The target is a thioesterase from Rhodospirillales.

Target sequence: MAISAPLSVFRTRVRPDWVDYNHHLNDGYYLVIMSLGTDAFQDMIGMSDAERRATKTTIYTLEAHVNYLREIKEGEEVEVRTQLIGFDQKRFQLFHTLHTARLGEEVAATSEFMLVNIDTSGEPKSAPFRPEVAAKLAEVMEAHKALPLPPNSGRAIALPRKK

Starting minibinder: GKSFIRYLSIYIRRPEESLDDRKGFRRFLQALMEIFAKYPKKPTEEEFEELVADVENLLNRSGLPVQVELEYEDDGKKYSVLVPAPRKSH

Here is the predicted structure of the unmutated complex.
């Protein structure tokens, strides 16, 4: 099956209890919504909850980075789109964008996740992906390799500064 | 309007000390987001200091070796705060 580039992994409608006093999506829910997109991506590559239990593996988050760009209004439908930035034997890096129809080509937020495969058969430790998971990551990577790298991809944590 | 906080970074260097992405890390994210929800989108300096203190308390209670960076913009200038703050003996 053709793999879209980027993926459209998750849609939801902003609920009234997710908004602040201005009727805009609370800043906290941007990252929560995009992390649900990470879940959907992982289900697609063979890391669903059932598959994790059966194989005694899981995914740990090493890094999460978020840019807050535009407000999202109460009642809007939001869509998470996802680009696989890269992967190696144990880790993969996702970039999400958060969209609404009102914003057109502009995105409300971006996030980037660095994730690592963990063997849980004993004390948790990083381990290579199962071959079928690695194969699915390779398929997504082939579809996404022509996408431009997003701004701020791979940004490192900076120390505090004062002028 | 947009958030006073422009950028958030969460960083865990040791994989074995991190959290499962759907359970532990999601729960940590939700706790962090509840802290942000207590403050206006453009907090006063005092309110921002309280927000930073709340984040530091969360990190301490969790016992996680997590580093959080907040970047905010005030009057066209960008500022960064690292929580917990780096320590240096003087």
């Amino acid at each position: 099956m053709a793999i879209s580039a980027p993926l459209s992994v998750f849609r939801t409608r902003v609920r009234p209890d997710w908004v602040d006093y201005n009727h805009h999506l609370n800043d906290g829910y941007y990252l929560v919504i995009m992390s649900l997109g990470t879940d959907a991506f992982q289900d697609m590559i063979g890391m669903s909850d059932a598959e994790r239990r059966a194989t005694k593996t899981t995914i740990y988050t090493l890094e999460a980075h978020v840019n807050y760009l535009r407000e999202i209004k109460e009642g809007e439908e939001v869509e998470v789109r996802t680009q696989l930035i890269g992967f190696d034997q144990k880790r993969f890096q996702l970039f999400h964008t958060l969209h609404t129809a009102r914003l057109g080509e502009e995105v409300a937020a971006t996030s980037e996740f660095m994730l690592v495969n963990i063997d849980t058969s004993g004390e948790p430790k990083s381990a290579p992906f199962r071959p079928e998971v690695a194969a699915k990551l390779a398929e997504v990577m082939e579809a996404h390799k022509a996408l431009p790298l997003p701004p701020n991809s791979g940004r490192a944590i900076a120390l505090p500064r004062k002028k | 309007g947009k958030s006073f906080i422009r950028y958030l970074s969460i960083y865990i260097r040791r994989p074995e000390e991190s959290l499962d992405d759907r359970k532990g890390f999601r729960r940590f994210l939700q706790a962090l987001m509840e802290i942000f929800a207590k403050y206006p989108k453009k907090p006063t300096e005092e309110e921002f200091e309280e927000l930073v203190a709340d984040v530091e308390n969360l990190l301490n209670r969790s016992g996680l070796p997590v580093q959080v960076e907040l970047e905010y913009e005030d009057d066209g200038k960008k500022y960064s705060v690292l929580v917990p703050a780096p320590r240096k003996s003087h």

Every structure and change in binding described here was predicted by computation rather than measured.

## Mutant 1: Y11R, P15L, R22K

The binder's Tyr11 lay against the target's Glu63 and Pro15 against its Leu62, while Arg22 formed salt bridges with its Asp39, Asp43 and Asp49. With all three swapped, predicted binding fell sharply. The binder shifted, Leu15 and Lys22 made no lasting contact, and Arg11 sat near the target's like-charged Arg155. Losing the salt bridges probably hurt, though no swap was tested alone.

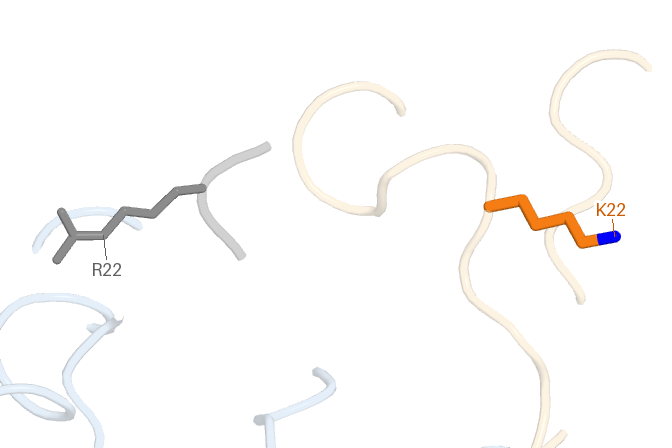
R22K, with the old binder laid onto the new pose and no target residue near enough to draw; close-ups show old side chains in gray, new ones in orange and target residues in blue. Each close-up shows one of several predicted models, with close polar atoms joined by dashes; a bond that most other predictions lack is treated as absent in the text.

## Mutant 2: R13T

Arg13, in a binder loop, had no stable contact with the target. Threonine there improved predicted binding, and this mutant became the parent, the design on which later swaps were made. Thr13 made no stable contact either, so the interface did not explain the gain.

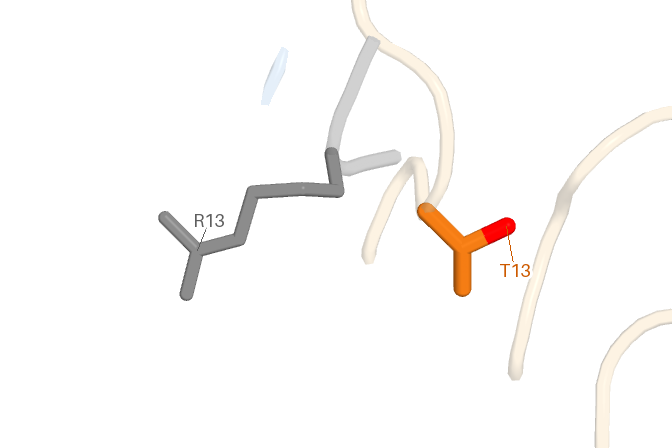
R13T, with no target residue in drawing range.

## Mutant 3: F4M, I5L, L19A

On the binder's first strand, Phe4 had no regular partner and Ile5 touched the target's Tyr68. Leu19, in a loop, grazed target residues 59 to 61. The swaps were predicted to diminish binding greatly, and the parent stayed. No reliable pose emerged, leaving the cause unclear.

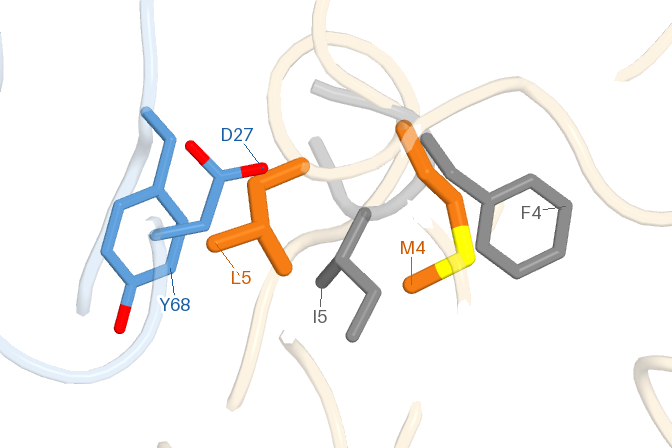
I5L and F4M, with the target's Asp27 and Tyr68.

## Mutant 4: I12A

The binder's Ile12 met the target's Leu62 through both backbone hydrogen bonding and its side chain. Predicted binding was much reduced with alanine. The backbone bond survived but the side-chain contact vanished, suggesting that strand pairing here needed hydrophobic support.

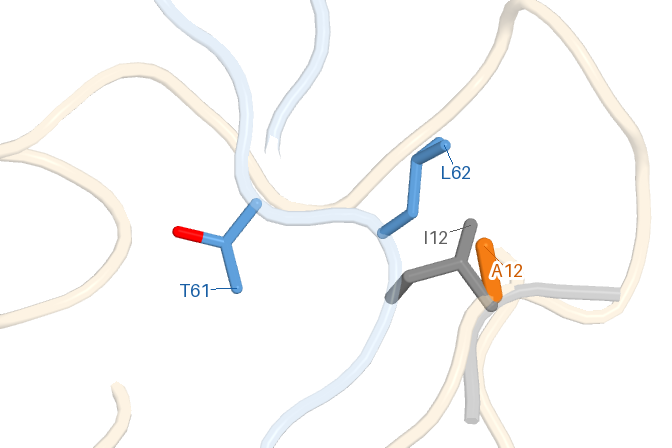
I12A, with the target's Thr61 and Leu62.

## Mutant 5: R6I

The binder's Arg6 paired, backbone to backbone, with the target's Tyr68. Isoleucine was predicted to diminish binding severely. The mutant could not be placed with confidence, which the contacts did not explain, since isoleucine can make the same backbone bond.

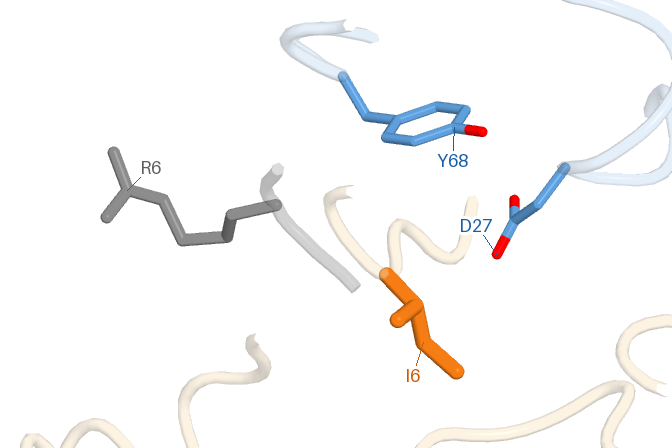
R6I, laid onto the parent's pose, with the target's Asp27 and Tyr68.

## Mutant 6: L29K

Leu29, on the binder's first helix, rested against the target's Leu31 and Val32. Lysine reduced predicted binding. It still touched Leu31 and hydrogen-bonded to the target's Ser35, but the binder's Arg26 lost its bond to that serine's side chain. A charge probably suited this greasy patch poorly.

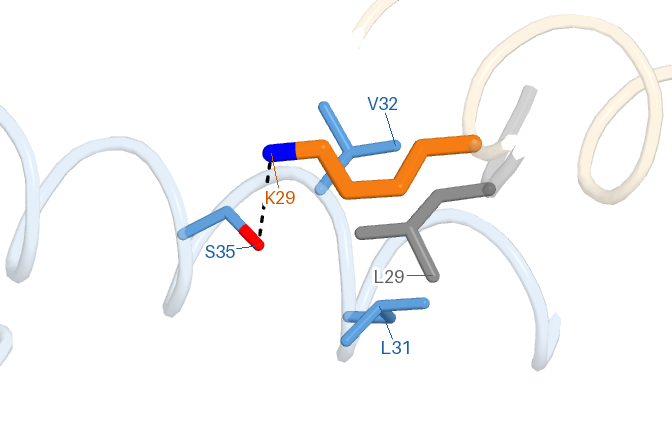
L29K, with the target's Leu31, Val32 and Ser35.

## Mutant 7: R6F, P15W, E69R

In the parent, Arg6 paired with the target's Tyr68, Pro15 touched its Leu62, and Glu69 had no lasting partner. Predicted binding dropped steeply in the mutant. The binder took a different pose, with Phe6 against the target's Tyr30 and residues 68 to 71, and Trp15 only brushing its Pro160. The new aromatic contacts apparently could not make up for the original arrangement.

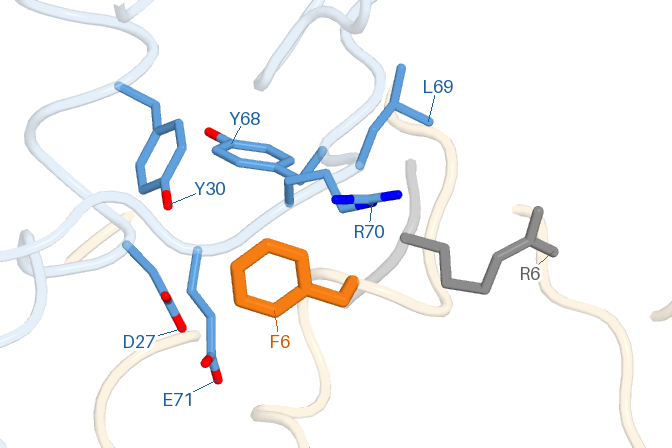
R6F, with the target's Asp27, Tyr30, Tyr68, Leu69, Arg70 and Glu71.

## Mutant 8: L29F

Here the binder's Leu29, which touched the target's Leu31 and Val32, became phenylalanine. Predicted binding was essentially unchanged, so the parent was kept. The ring met the target's Gly28 and Leu31, suggesting that the patch tolerated a larger hydrophobic residue better than a charged one.

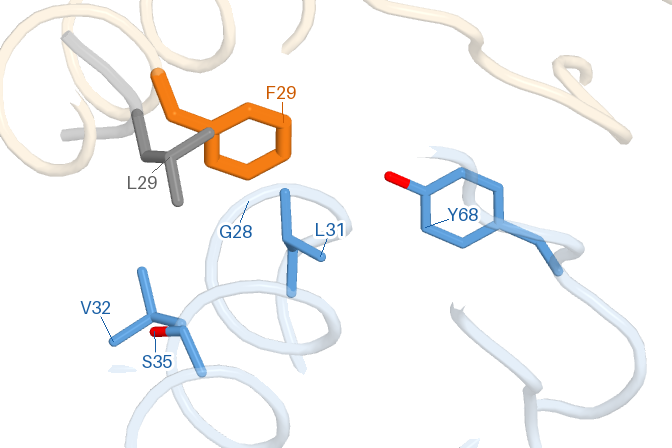
L29F, with the target's Gly28, Leu31, Val32, Ser35 and Tyr68.

## Mutant 9: G1D, F25A, E69T

The binder's Gly1 skimmed target residues 69 to 71, Phe25 pressed against the target's Thr61 and Ala64, and Glu69 had no firm contact. These swaps were predicted to diminish binding heavily. No dependable pose was found. Removing the Phe25 ring was a plausible cause, but it was not isolated.

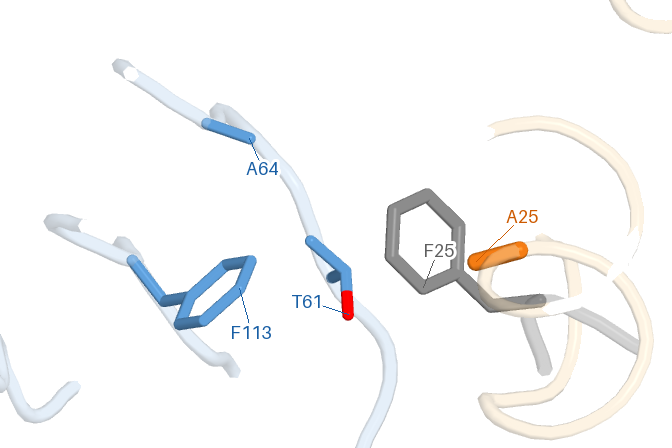
F25A, with the target's Thr61, Ala64 and Phe113.

## Mutant 10: R26K, M33A, Q67M

The binder's Arg26 hydrogen-bonded to the target's Ser35 and formed a salt bridge with its Asp39. Met33 lay on the target's Gly28 and Tyr29, while Gln67 had no consistent partner. The trio was predicted to boost binding and became the new parent.

Lys26 and Ala33 kept their predecessors' contacts, Met67 reached the target's Pro160, and the backbone of the binder's Phe36 bonded to the target's Asn26. A smaller residue at 33 may have let the helix settle closer, though the credit could not be divided.

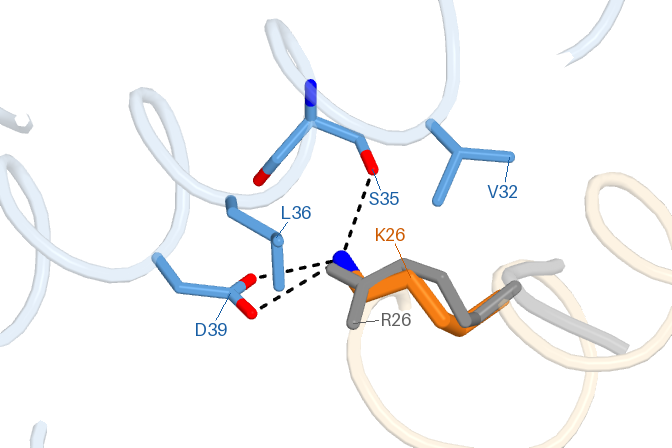
R26K, with the target's Val32, Ser35, Leu36 and Asp39.

## Mutant 11: E16Q

Glu16, in a binder loop, only brushed the target's Tyr60. Glutamine left predicted binding about level and was not adopted. It made no lasting contact, so the charge here seemed to matter little.

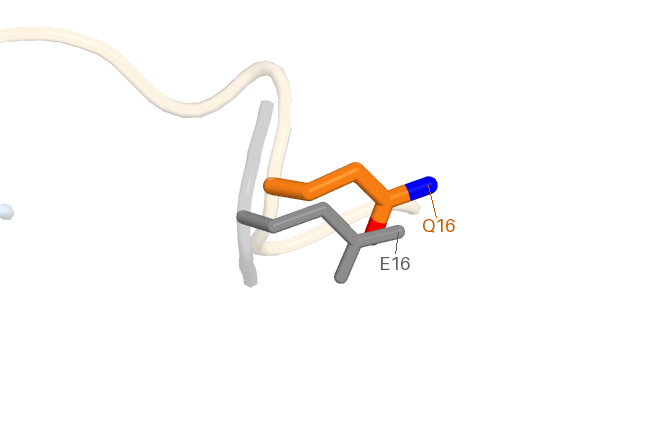
E16Q, with no target residue close enough to show.

## Mutant 12: D21W, E34L, K41R

The binder's Asp21 bonded with the target's Gln42, Arg52 and Ile59 backbone. Glu34 grazed the target's Tyr29, and Lys41 engaged its Leu25 backbone, Asp27 and Glu71. Predicted binding was reduced by these swaps.

Trp21 moved to the target's Tyr60 and Thr61, and the binder's neighboring Asp20 lost its bonds to the target's Arg52 and Thr58. Leu34 had no regular partner, while Arg41 kept the salt bridge to Asp27. The disrupted polar network was the likeliest cost.

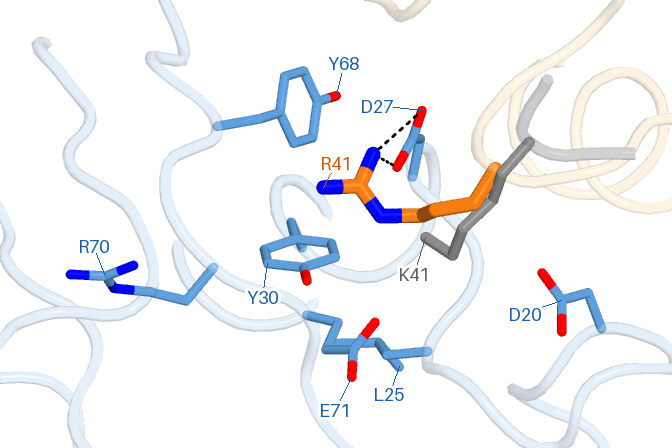
K41R, with the target's Asp20, Leu25, Asp27, Tyr30, Tyr68, Arg70 and Glu71.

## Mutant 13: E16D, A33N, A37I

In the parent, Glu16 and Ala37 lightly touched the target's Tyr60 and Asn26, respectively, and Ala33 sat against its Gly28 and Tyr29. The combination was predicted to diminish binding. Asp16 had no stable contact, Asn33 kept the same neighbors and Ile37 leaned on Asn26, but the binder's Asp20 lost its salt bridge to the target's Arg52. The added bulk may have nudged the helix.

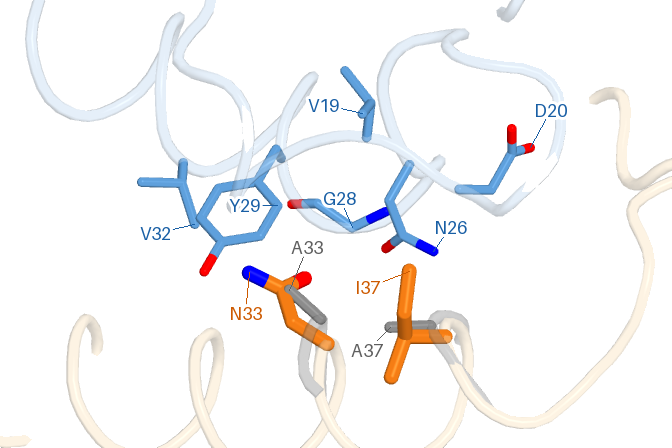
A33N and A37I, with the target's Val19, Asp20, Asn26, Gly28, Tyr29 and Val32.

## Mutant 14: R22P, K26I, A37V

The binder's Arg22 formed salt bridges with the target's Asp43 and Asp49, Lys26 did so with its Asp39, and Ala37 skimmed its Asn26. Predicted binding was greatly reduced. Pro22 and Ile26 still touched the target but could form no salt bridges, and Val37 made only glancing contact. Stripping positive charge from this acidic patch probably hurt, and proline may also have strained the helix.

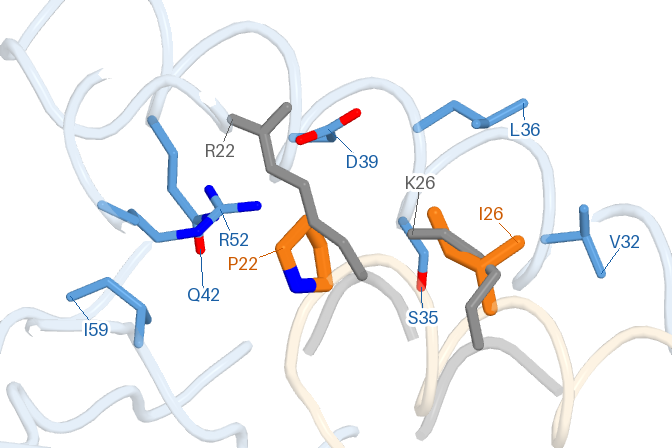
R22P and K26I, with the target's Val32, Ser35, Leu36, Asp39, Gln42, Arg52 and Ile59.

## Mutant 15: L82I

Leu82, on the binder's third strand, had no persistent target contact. Isoleucine made no real difference to predicted binding, and the parent remained. Ile82 stayed uninvolved too, as might be expected of so conservative a swap.

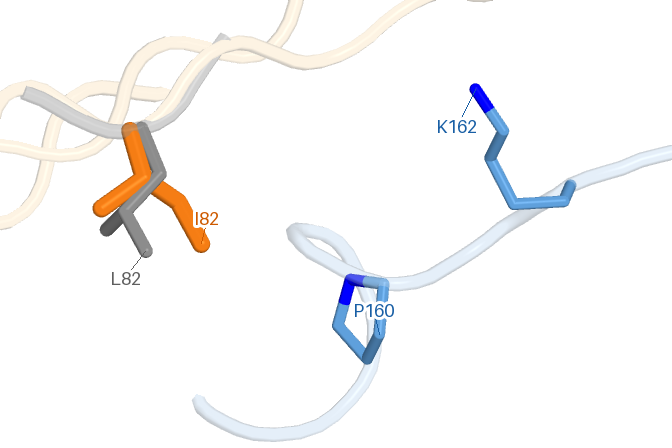
L82I, with the target's Pro160 and Lys162.

## Mutant 16: S3I, L29F, K41N

The binder's Ser3 hydrogen-bonded to the target's Asp27, Leu29 touched its Leu31, and Lys41 engaged its Leu25, Asp27 and Glu71. Predicted binding improved, making this mutant the parent.

Ile3 made no lasting contact, while Phe29 reached the target's Leu31, Ser35 and Phe113. Asn41 hydrogen-bonded with the target's Asp20, Asn26 and the backbone of Leu25 and Asp27. A short amide seemed well suited to that polar stretch. L29F alone had been neutral in an earlier parent, but none of the swaps was isolated in this one.

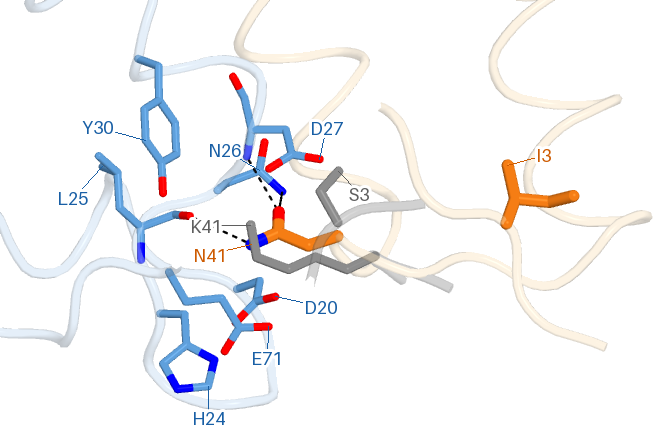
K41N and S3I, with the target's Asp20, His24, Leu25, Asn26, Asp27, Tyr30 and Glu71.

## Mutant 17: Y7R, L8E, Y79R

The binder's Tyr7 touched the target's Asn67 and Arg155, Leu8 paired with its Val66 and leaned on its Tyr68, and Tyr79 lay against its Lys162. These swaps were predicted to diminish binding drastically. No trustworthy pose remained. The new arginines may have been repelled by Arg155 and Lys162, and glutamate may have spoiled a hydrophobic contact.

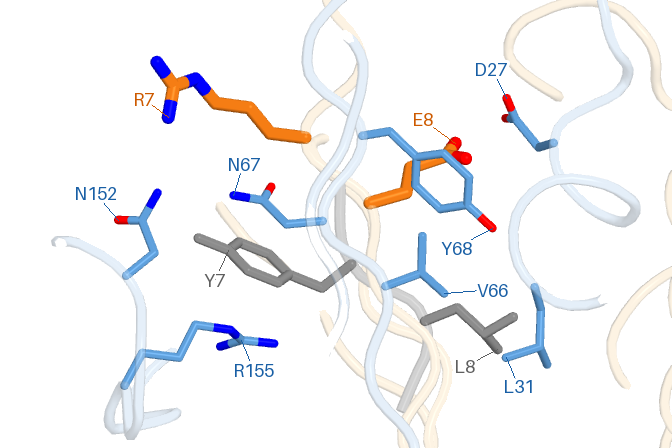
Y7R and L8E, laid onto the parent's pose, with the target's Asp27, Leu31, Val66, Asn67, Tyr68, Asn152 and Arg155.

## What this target wants

Mutant 16 was the best design, carrying S3I, R13T, R26K, L29F, M33A, K41N and Q67M. Its predicted binding was far better than the starting design's, and its interface was modelled with confidence.

Final sequence: GKIFIRYLSIYITRPEESLDDRKGFKRFFQALAEIFAKYPNKPTEEEFEELVADVENLLNRSGLPVMVELEYEDDGKKYSVLVPAPRKSH

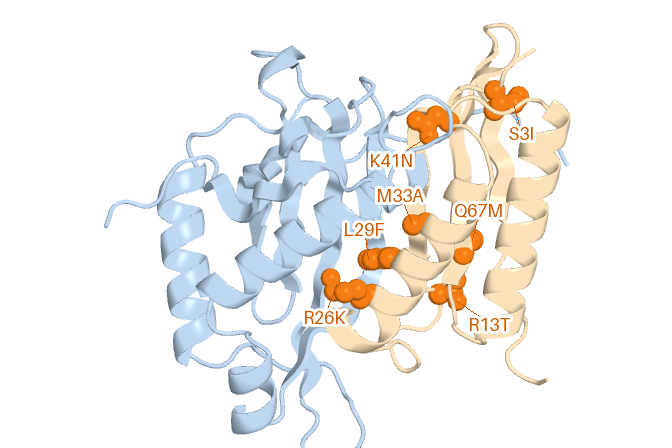
The final complex, with the target in pale blue, the binder in pale orange and side chains that differ from the start as orange spheres.

The predictions favored a binder strand that paired through residues 6, 8, 10 and 12 with the target's Tyr68, Val66, Ala64 and Leu62. Arg6 and a substantial hydrophobic side chain at 12 were worth keeping, as single swaps at either were very costly. Along the binder's helix, leucine or phenylalanine at 29 suited the patch around the target's Leu31.

Evidence from combined swaps was less certain. It favored Asp20 and Asp21 in the binder facing the target's Arg52, Arg22 and a positive residue at 26 facing the acidic patch around the target's Asp39, and a ring at 25 against its Thr61. Alanine at 33 and asparagine at 41 fitted the target's Leu25 to Tyr29 stretch.

The predictions argued against charge at binder positions 8 and 29, arginine near the target's Arg155 or Lys162, and trading the helix's salt bridges for nonpolar contacts.